# Editing a minibinder against a Paenibacillus DUF2508 family protein

Target, a DUF2508 family protein from Paenibacillus: MKRLWHGAKKWGQWWNRKERERQEAIELDRLLLVQEIQKAHKEWVTAQLRFEYVMEKEQIDYAVFALEAAEKRFEMLLKQAKGMQITQAEVCAGRSMEGSS

Starting minibinder: MSRAEEALEEFKEAIEAGTSSFFELNDYIKDIVEALEDEEEAKEILEEIREAVKNLSVLDQLGVLVFFRSKAKIKRAKGKGGWYAALDEDDD

Structure prediction before any mutation:
Amino acid sequence: MKRLWHGAKKWGQWWNRKERERQEAIELDRLLLVQEIQKAHKEWVTAQLRFEYVMEKEQIDYAVFALEAAEKRFEMLLKQAKGMQITQAEVCAGRSMEGSS
Amino acid sequence: MSRAEEALEEFKEAIEAGTSSFFELNDYIKDIVEALEDEEEAKEILEEIREAVKNLSVLDQLGVLVFFRSKAKIKRAKGKGGWYAALDEDDD
């Protein structure tokens, strides 16, 4: 009886820790996705601003390619976020961390 | 009513009918951009898009607004070399 209680207690503690670690990994993946979306948004804006300085056809062709690549990355990440059902609160948390100095 | 304004009305009607995802709205944005004639129209249309999407999720709003700006920049660069160039004009 004591041995069974002791074994169940240790297994339950190990199980609770593994479940907590799993949840922490899920939350980290969600946070990292929000940060990647913020980064992809900034890269999309930067690629857009590049058009302000292009002067030649080859530079224009590169700027279009870079902007289209940034669009696809943003779209891919947004699709991931919808699949993970990222919440407004999670998006706002990522934006707050970027806004702090 | 301009062609861009007609496309914008279709975009607004889609949102009123319940379309709420950036991935469903991006074709409407492409139609608006295709119909744009100048930079003042693009600026006016952008603000109307911002208002129309204000109740969508933050990520869908962001997607729509950046997609519109992005496609408009590509149109300027590919089409006529031009109509966004006046936004860089420093002047009075």

All structures and binding effects described here are computational predictions rather than measurements.

## Design 1: phenylalanine 23 to arginine, valine 66 to lysine, isoleucine 74 to leucine, arginine 76 to glutamate

This variant is predicted to bind far more weakly than the parent, meaning the best design so far, here the starting binder. In the parent, Phe23 lies against target Glu75, Leu78, Lys79 and Lys82, Val66 meets target Trp44, and Arg76 forms a salt bridge with target Glu52. The variant has no reliable bound pose, so its contacts are unknown. Arginine near the target's lysines and glutamate near its Glu52 could both be repelled.

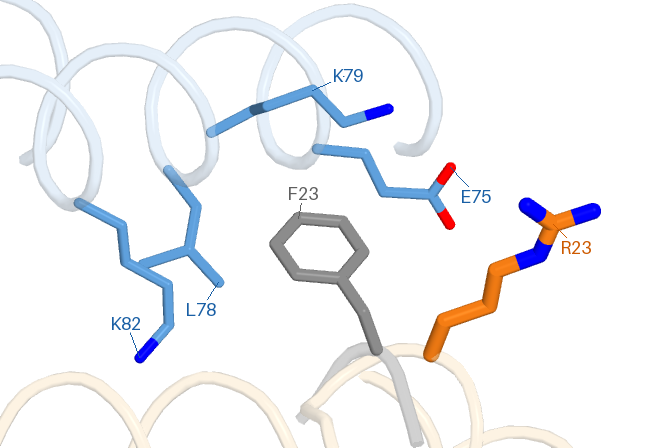
Phenylalanine 23 to arginine, overlaid on the parent's pose, with the old side chain gray, the new one orange, and target Glu75, Leu78, Lys79 and Lys82 blue. Only one of the repeated predictions is pictured each time, with dashes for its possible hydrogen bonds; the text counts only contacts that most of the models share.

## Design 2: leucine 59 to valine, glycine 63 to asparagine, lysine 71 to glycine, aspartate 88 to glutamate

If these edits are introduced, binding is expected to weaken sharply. The parent's Leu59 sits among target Ile37, Leu78 and Val91, and its Lys71 pairs with target Glu71. The variant cannot be placed with confidence. The shorter valine may underfill that hydrophobic patch, while glycine cannot form the salt bridge and tends to loosen helices.

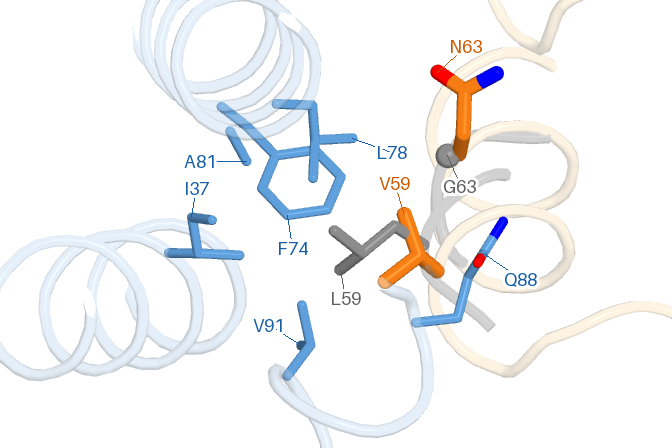
Leucine 59 to valine and glycine 63 to asparagine, near target Ile37, Phe74, Leu78 and Val91.

## Design 3: valine 53 to isoleucine, valine 58 to proline, leucine 59 to glutamate, valine 66 to alanine

Introducing these edits greatly lowers predicted affinity and leaves the pose uncertain. In the parent, the backbone of Val58 hydrogen bonds to target Gln88. Proline, which lacks an amide hydrogen, may disrupt that bond, and glutamate at binder position 59 would bring charge into a nonpolar patch.

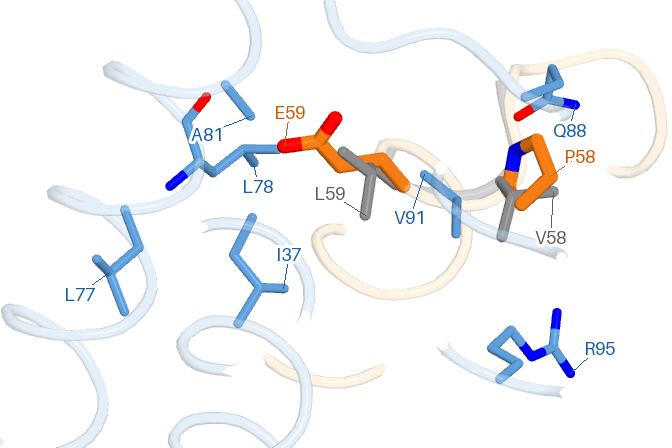
Leucine 59 to glutamate and valine 58 to proline, overlaid on the parent's pose beside target Ile37, Leu78, Gln88 and Val91.

## Design 4: leucine 62 to lysine, phenylalanine 67 to leucine

With this pair, the binder is predicted to engage the target much less readily. The parent's Leu62 rests on target His41 and Phe74, whereas its Phe67 only grazes target Glu71 and Glu75. No dependable pose emerges. Burying lysine's charge is a plausible cost, though the edits are not tested separately.

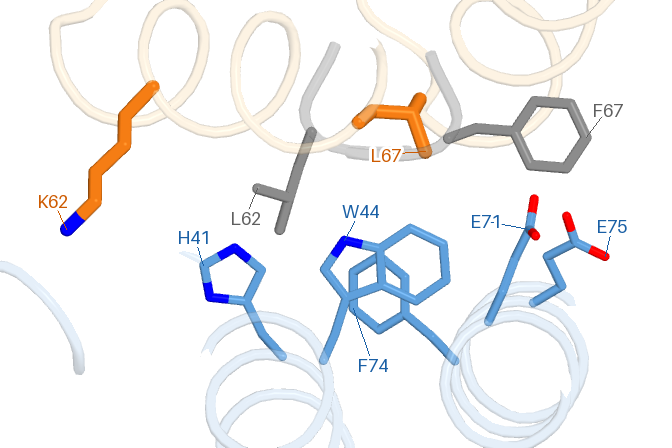
Leucine 62 to lysine and phenylalanine 67 to leucine, with target His41, Glu71, Phe74 and Glu75.

## Design 5: phenylalanine 23 to tyrosine, valine 66 to phenylalanine, arginine 76 to tryptophan, aspartate 88 to lysine

This set falls far below the parent in predicted binding, with no clear bound arrangement. Phenylalanine may crowd target Trp44 where the compact Val66 fits in the parent. Tryptophan also gives up the salt bridge to target Glu52, at an unknown cost.

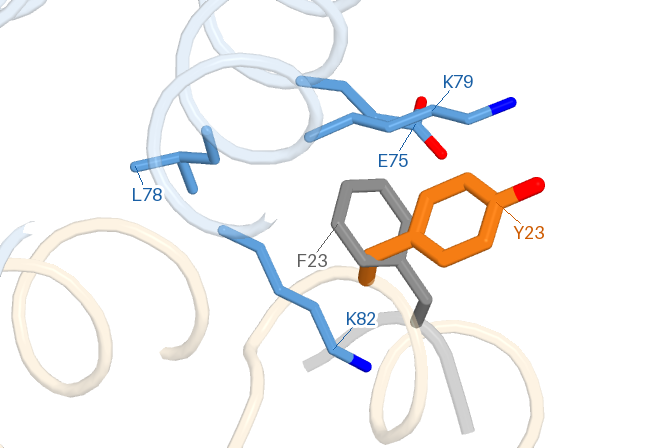
Phenylalanine 23 to tyrosine, beside target Glu75, Leu78, Lys79 and Lys82.

## Design 6: phenylalanine 22 to valine, phenylalanine 23 to tyrosine, leucine 59 to methionine, aspartate 88 to serine

Against the parent, this variant is modelled as a much weaker binder. The parent's Phe22 covers target Glu75, and its Phe23 and Leu59 both touch target Leu78. Reshaping these side chains together may loosen their shared packing, but the new contacts are unresolved.

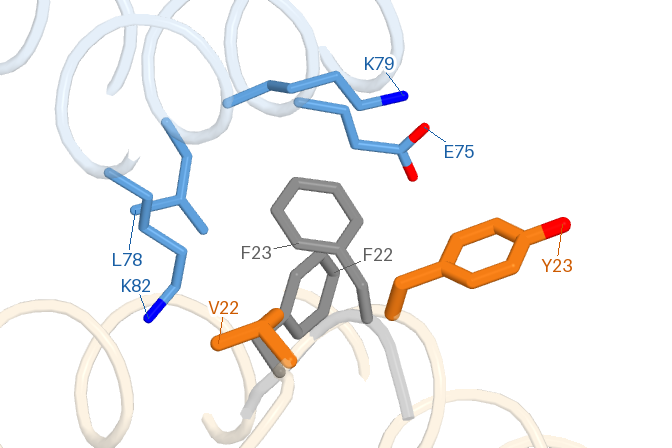
Phenylalanine 22 to valine and phenylalanine 23 to tyrosine, overlaid on the parent's pose near target Glu75, Leu78, Lys79 and Lys82.

## Design 7: phenylalanine 67 to arginine, isoleucine 74 to glycine

If both edits are made, predicted binding drops steeply. Arginine might seem suited to nearby target Glu71 and Glu75, but no trustworthy pose supports that pairing. Glycine removes the side chain with which binder Ile74 contacts target Val64 and Leu67, a likely loss of hydrophobic burial.

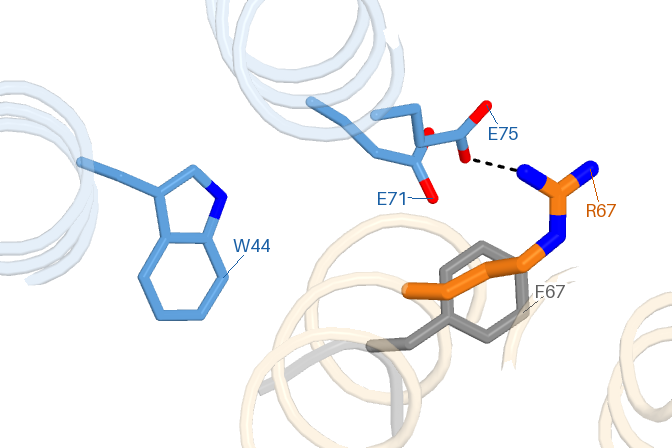
Phenylalanine 67 to arginine, with target Trp44, Glu71 and Glu75.

## Design 8: serine 70 to leucine, alanine 77 to phenylalanine

Introducing these larger residues cuts computed affinity severely, and the binder's placement becomes doubtful. The parent's Ser70 hydrogen bonds to target Trp44, and its Ala77 sits against target Phe51. Leucine's side chain cannot make that bond, and either replacement may be too bulky.

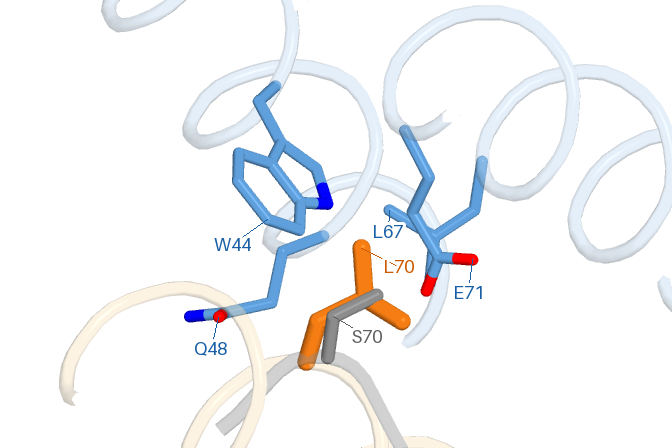
Serine 70 to leucine, overlaid on the parent's pose among target Trp44, Gln48, Leu67 and Glu71.

## Design 9: valine 58 to proline, isoleucine 74 to serine

So edited, the binder is expected to bind far less readily, and it has no settled pose. Proline again threatens the backbone bond to target Gln88. Small, polar serine is probably a poor substitute for isoleucine against target Val64 and Leu67.

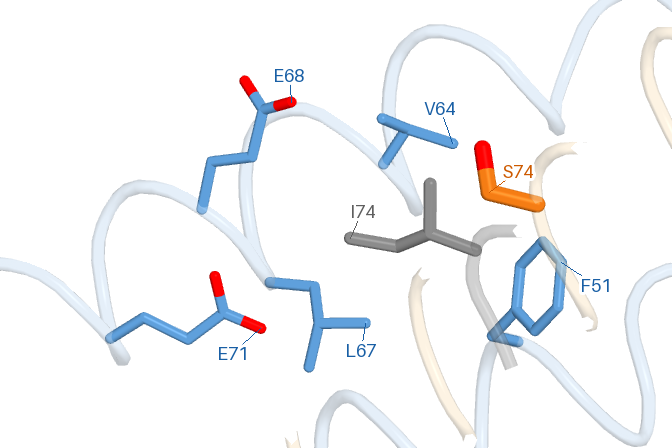
Isoleucine 74 to serine, near target Phe51, Val64, Leu67 and Glu68.

## Design 10: phenylalanine 22 to valine, glycine 63 to isoleucine

This pair underperforms the parent by a wide margin in predicted binding. The parent's Gly63 just brushes target Phe74, so isoleucine may lack room, while valine offers target Glu75 less surface than phenylalanine does. Without a credible pose, both explanations remain tentative.

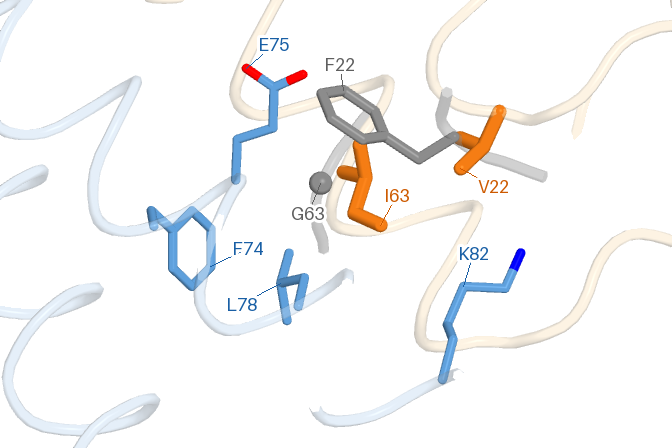
Phenylalanine 22 to valine and glycine 63 to isoleucine, with target Phe74, Glu75 and Leu78.

## Design 11: isoleucine 74 to glycine, aspartate 88 to tyrosine

Compared with the parent, this variant is predicted to bind much more weakly, and its pose is undetermined. The parent's Asp88 has no consistent target contact, so suspicion falls on glycine, which removes the packing against target Val64 and Leu67 and may destabilize the binder's helix.

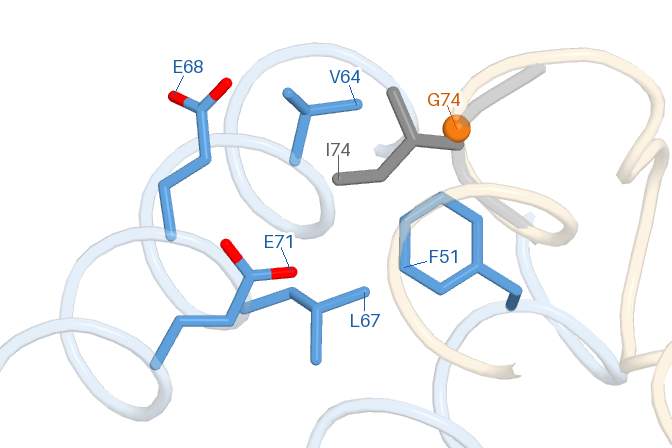
Isoleucine 74 to glycine, overlaid on the parent's pose beside target Phe51, Val64 and Leu67.

## Design 12: aspartate 60 to proline, valine 66 to tryptophan

If these edits enter the binder, modelled binding weakens greatly, with no convincing complex. Proline removes the salt bridge from binder Asp60 to target Lys82 and may distort the helix. Tryptophan, far larger than valine, could collide with target Trp44.

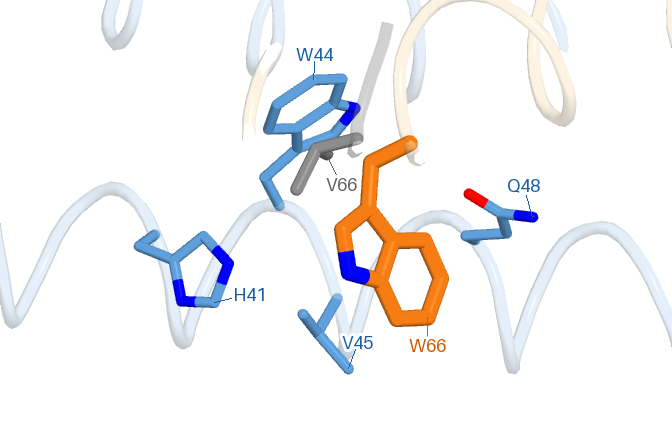
Valine 66 to tryptophan, among target His41, Trp44, Val45 and Gln48.

## Design 13: serine 21 to tryptophan, phenylalanine 23 to tyrosine, lysine 73 to isoleucine, arginine 76 to isoleucine

Introducing these edits raises predicted affinity, and this design becomes the parent. Binder Lys73 lay along target Gln48 and Phe51 and paired with Glu52, whereas Ile73 nestles against target Phe51 and Leu67. Binder Trp21 leans on target Lys82, which serine hardly reached, while Tyr23 retains only target Lys79.

Binder Ile76 has no lasting target contact. Binder Asp60 also loses its bridge to target Lys82, and binder Lys78 leaves target Val64. Better hydrophobic packing at position 73 may outweigh these losses, although this design does not isolate it.

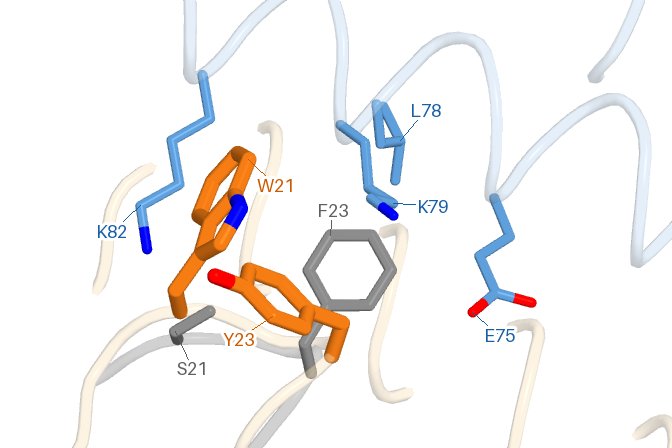
Serine 21 to tryptophan and phenylalanine 23 to tyrosine, with target Glu75, Leu78, Lys79 and Lys82.

## Design 14: valine 66 to leucine, tyrosine 84 to methionine

With these edits, the binder is predicted to bind much less readily than its new parent, and it cannot be positioned reliably. The parent's Val66 fits against target Trp44 and Phe74, and its Tyr84 against target Ile60. Both replacements are hydrophobic, which suggests that shape matters at one or both sites.

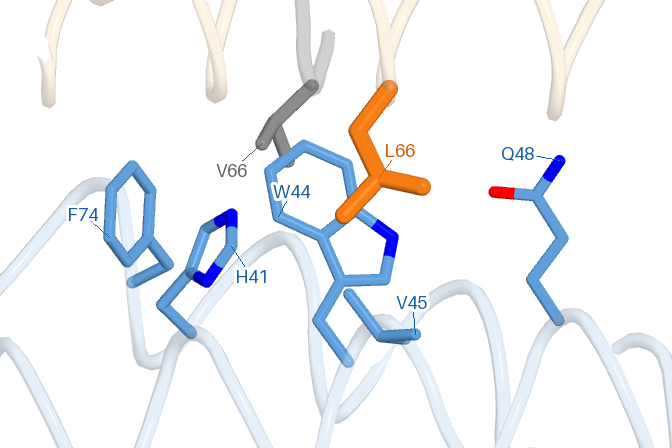
Valine 66 to leucine, near target His41, Trp44 and Phe74.

## Design 15: tryptophan 21 to serine, tyrosine 23 to phenylalanine

This pair outperforms the parent in predicted binding and is carried forward. Binder Ser21 hydrogen bonds to target Lys82 in place of tryptophan's packing. Binder Phe23 reaches target Leu78 and Lys82 as well as Lys79, though binder Phe22 loses touch with that leucine. A ring without a hydroxyl may better suit leucine and the lysines' hydrocarbon stems.

Both edits restore starting residues. Only Ile73 and Ile76 now differ from the start, so together they account for the predicted gain over it.

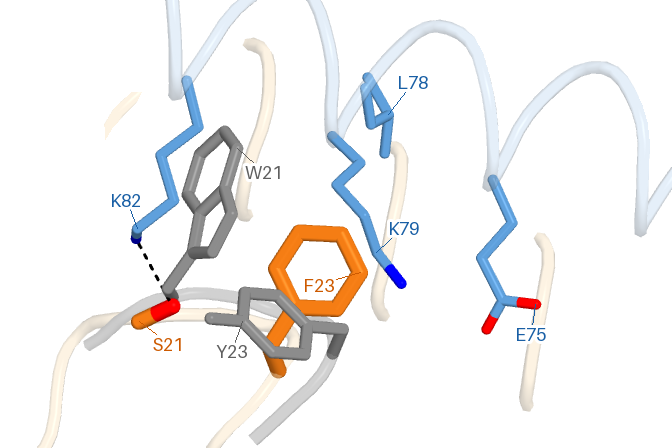
Tryptophan 21 to serine and tyrosine 23 to phenylalanine, beside target Glu75, Leu78, Lys79 and Lys82.

## Design 16: threonine 19 to alanine, tryptophan 83 to lysine

This variant is predicted to bind more tightly than the parent and replaces it. Binder Trp83 had no stable target contact, but Lys83 lies against target Phe51 and hydrogen bonds to the backbone of Phe51, Glu52 and Val54. Carbonyls exposed where this target helix ends plausibly welcome lysine's positive tip.

Nearby, binder Tyr84 gains packing with target Ile60 and a hydrogen bond to Asp61, and binder Leu87 meets target Glu56. Binder position 19 makes no persistent contact before or after, so lysine is the likelier contributor, though it is not tested alone.

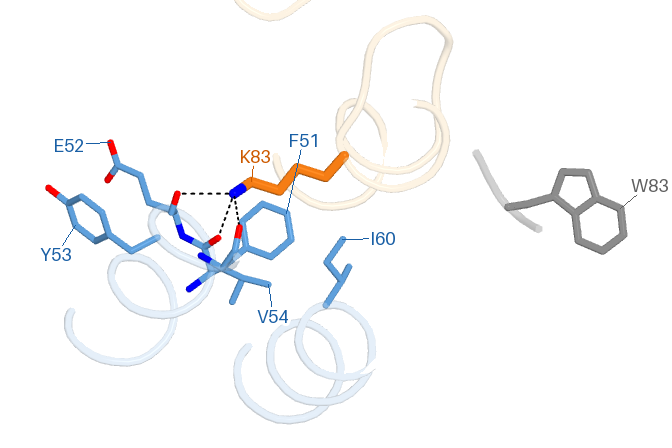
Tryptophan 83 to lysine, with the earlier binder overlaid on the new pose near target Phe51, Glu52 and Val54.

## Design 17: phenylalanine 23 to serine, isoleucine 73 to lysine

If these edits are introduced, binding is expected to weaken greatly. Binder Ser23 hydrogen bonds to target Glu75 but abandons Leu78, Lys79 and Lys82. Binder Lys73 trades packing against target Phe51 and Leu67 for a salt bridge with Glu52. Among other shifts, binder Lys71 pairs with target Glu71, and binder Arg69 leaves target Trp44. The added polar contacts apparently cannot repay the lost hydrophobic burial.

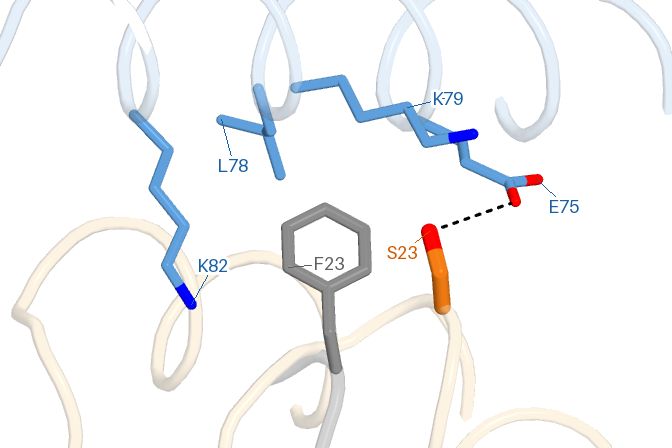
Phenylalanine 23 to serine, with target Glu75, Leu78, Lys79 and Lys82.

## Design 18: phenylalanine 22 to arginine, isoleucine 73 to phenylalanine

Introducing this pair leaves predicted affinity about the same, so the parent stays. Binder Arg22 replaces packing against target Glu75 with a salt bridge, while binder Phe73 keeps target Phe51 but loses Leu67. Other contacts shift in both directions. Each edit may be tolerated, or their effects may cancel.

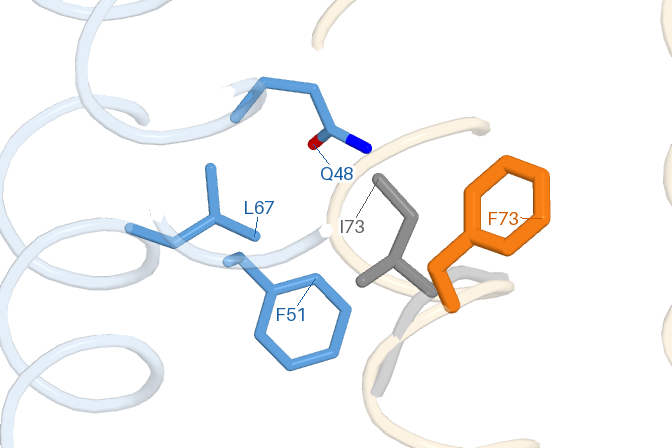
Isoleucine 73 to phenylalanine, near target Gln48, Phe51 and Leu67.

## Design 19: serine 70 to lysine, aspartate 91 to leucine

Carrying these edits, the binder is predicted to bind far less readily, with no well-defined pose. The parent's Ser70 hydrogen bonds to target Trp44, and its Asp91 pairs with target Lys57. Lysine may be too long for serine's niche, and leucine cannot keep the salt bridge.

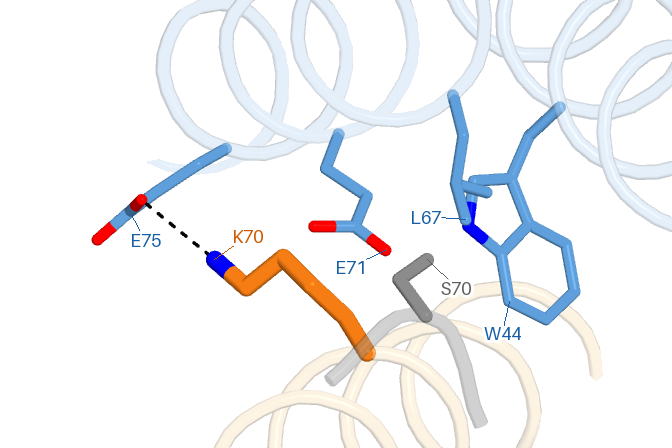
Serine 70 to lysine, among target Trp44, Leu67, Glu71 and Glu75.

## What this target wants from a binder

Design 16 is the best overall, with far better predicted binding than the start and a confidently modelled interface. It carries threonine 19 to alanine, lysine 73 to isoleucine, arginine 76 to isoleucine and tryptophan 83 to lysine.

Final minibinder: MSRAEEALEEFKEAIEAGASSFFELNDYIKDIVEALEDEEEAKEILEEIREAVKNLSVLDQLGVLVFFRSKAIIKIAKGKGGKYAALDEDDD

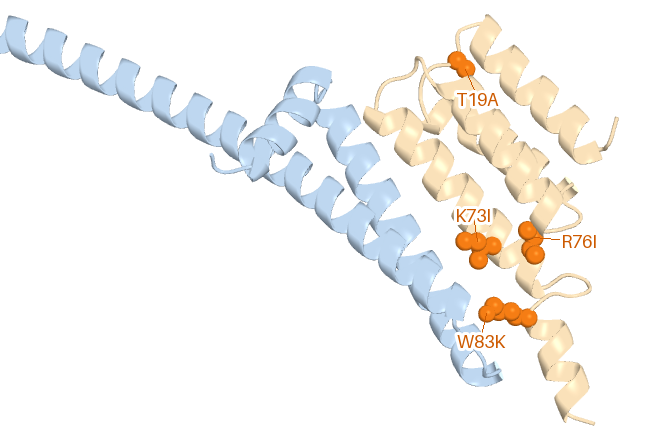
The final complex, with the target pale blue, the binder pale orange, and side chains that differ from the start as orange spheres.

The predictions favor a binder helix with a closely fitted, mostly hydrophobic face. Its Leu59 meets target Ile37, Leu78 and Val91, its Leu62 meets target His41 and Phe74, and its Ile73 and Ile74 cover target Phe51, Val64 and Leu67. Compact residues complete the fit: binder Val66 and the hydrogen-bonding Ser70 at target Trp44, binder Ala77 at target Phe51, and binder Val58 with its backbone bond to target Gln88.

On one flank, the predictions favor phenylalanine at binder position 23, against target Leu78, Lys79 and Lys82. On the other they favor polar partners: binder Lys83 for the target backbone around Phe51, binder Tyr84 for target Asp61, and binder Asp88 and Asp91 for target Lys57.

Because the edits come in groups, advice on single positions remains an inference. The predictions favor avoiding charge at binder positions 59 and 62, proline at 58 and 60, bulk at 63 and 70, replacement of Val66, and the exchange of hydrophobic packing for small or charged residues at 23, 73 and 74.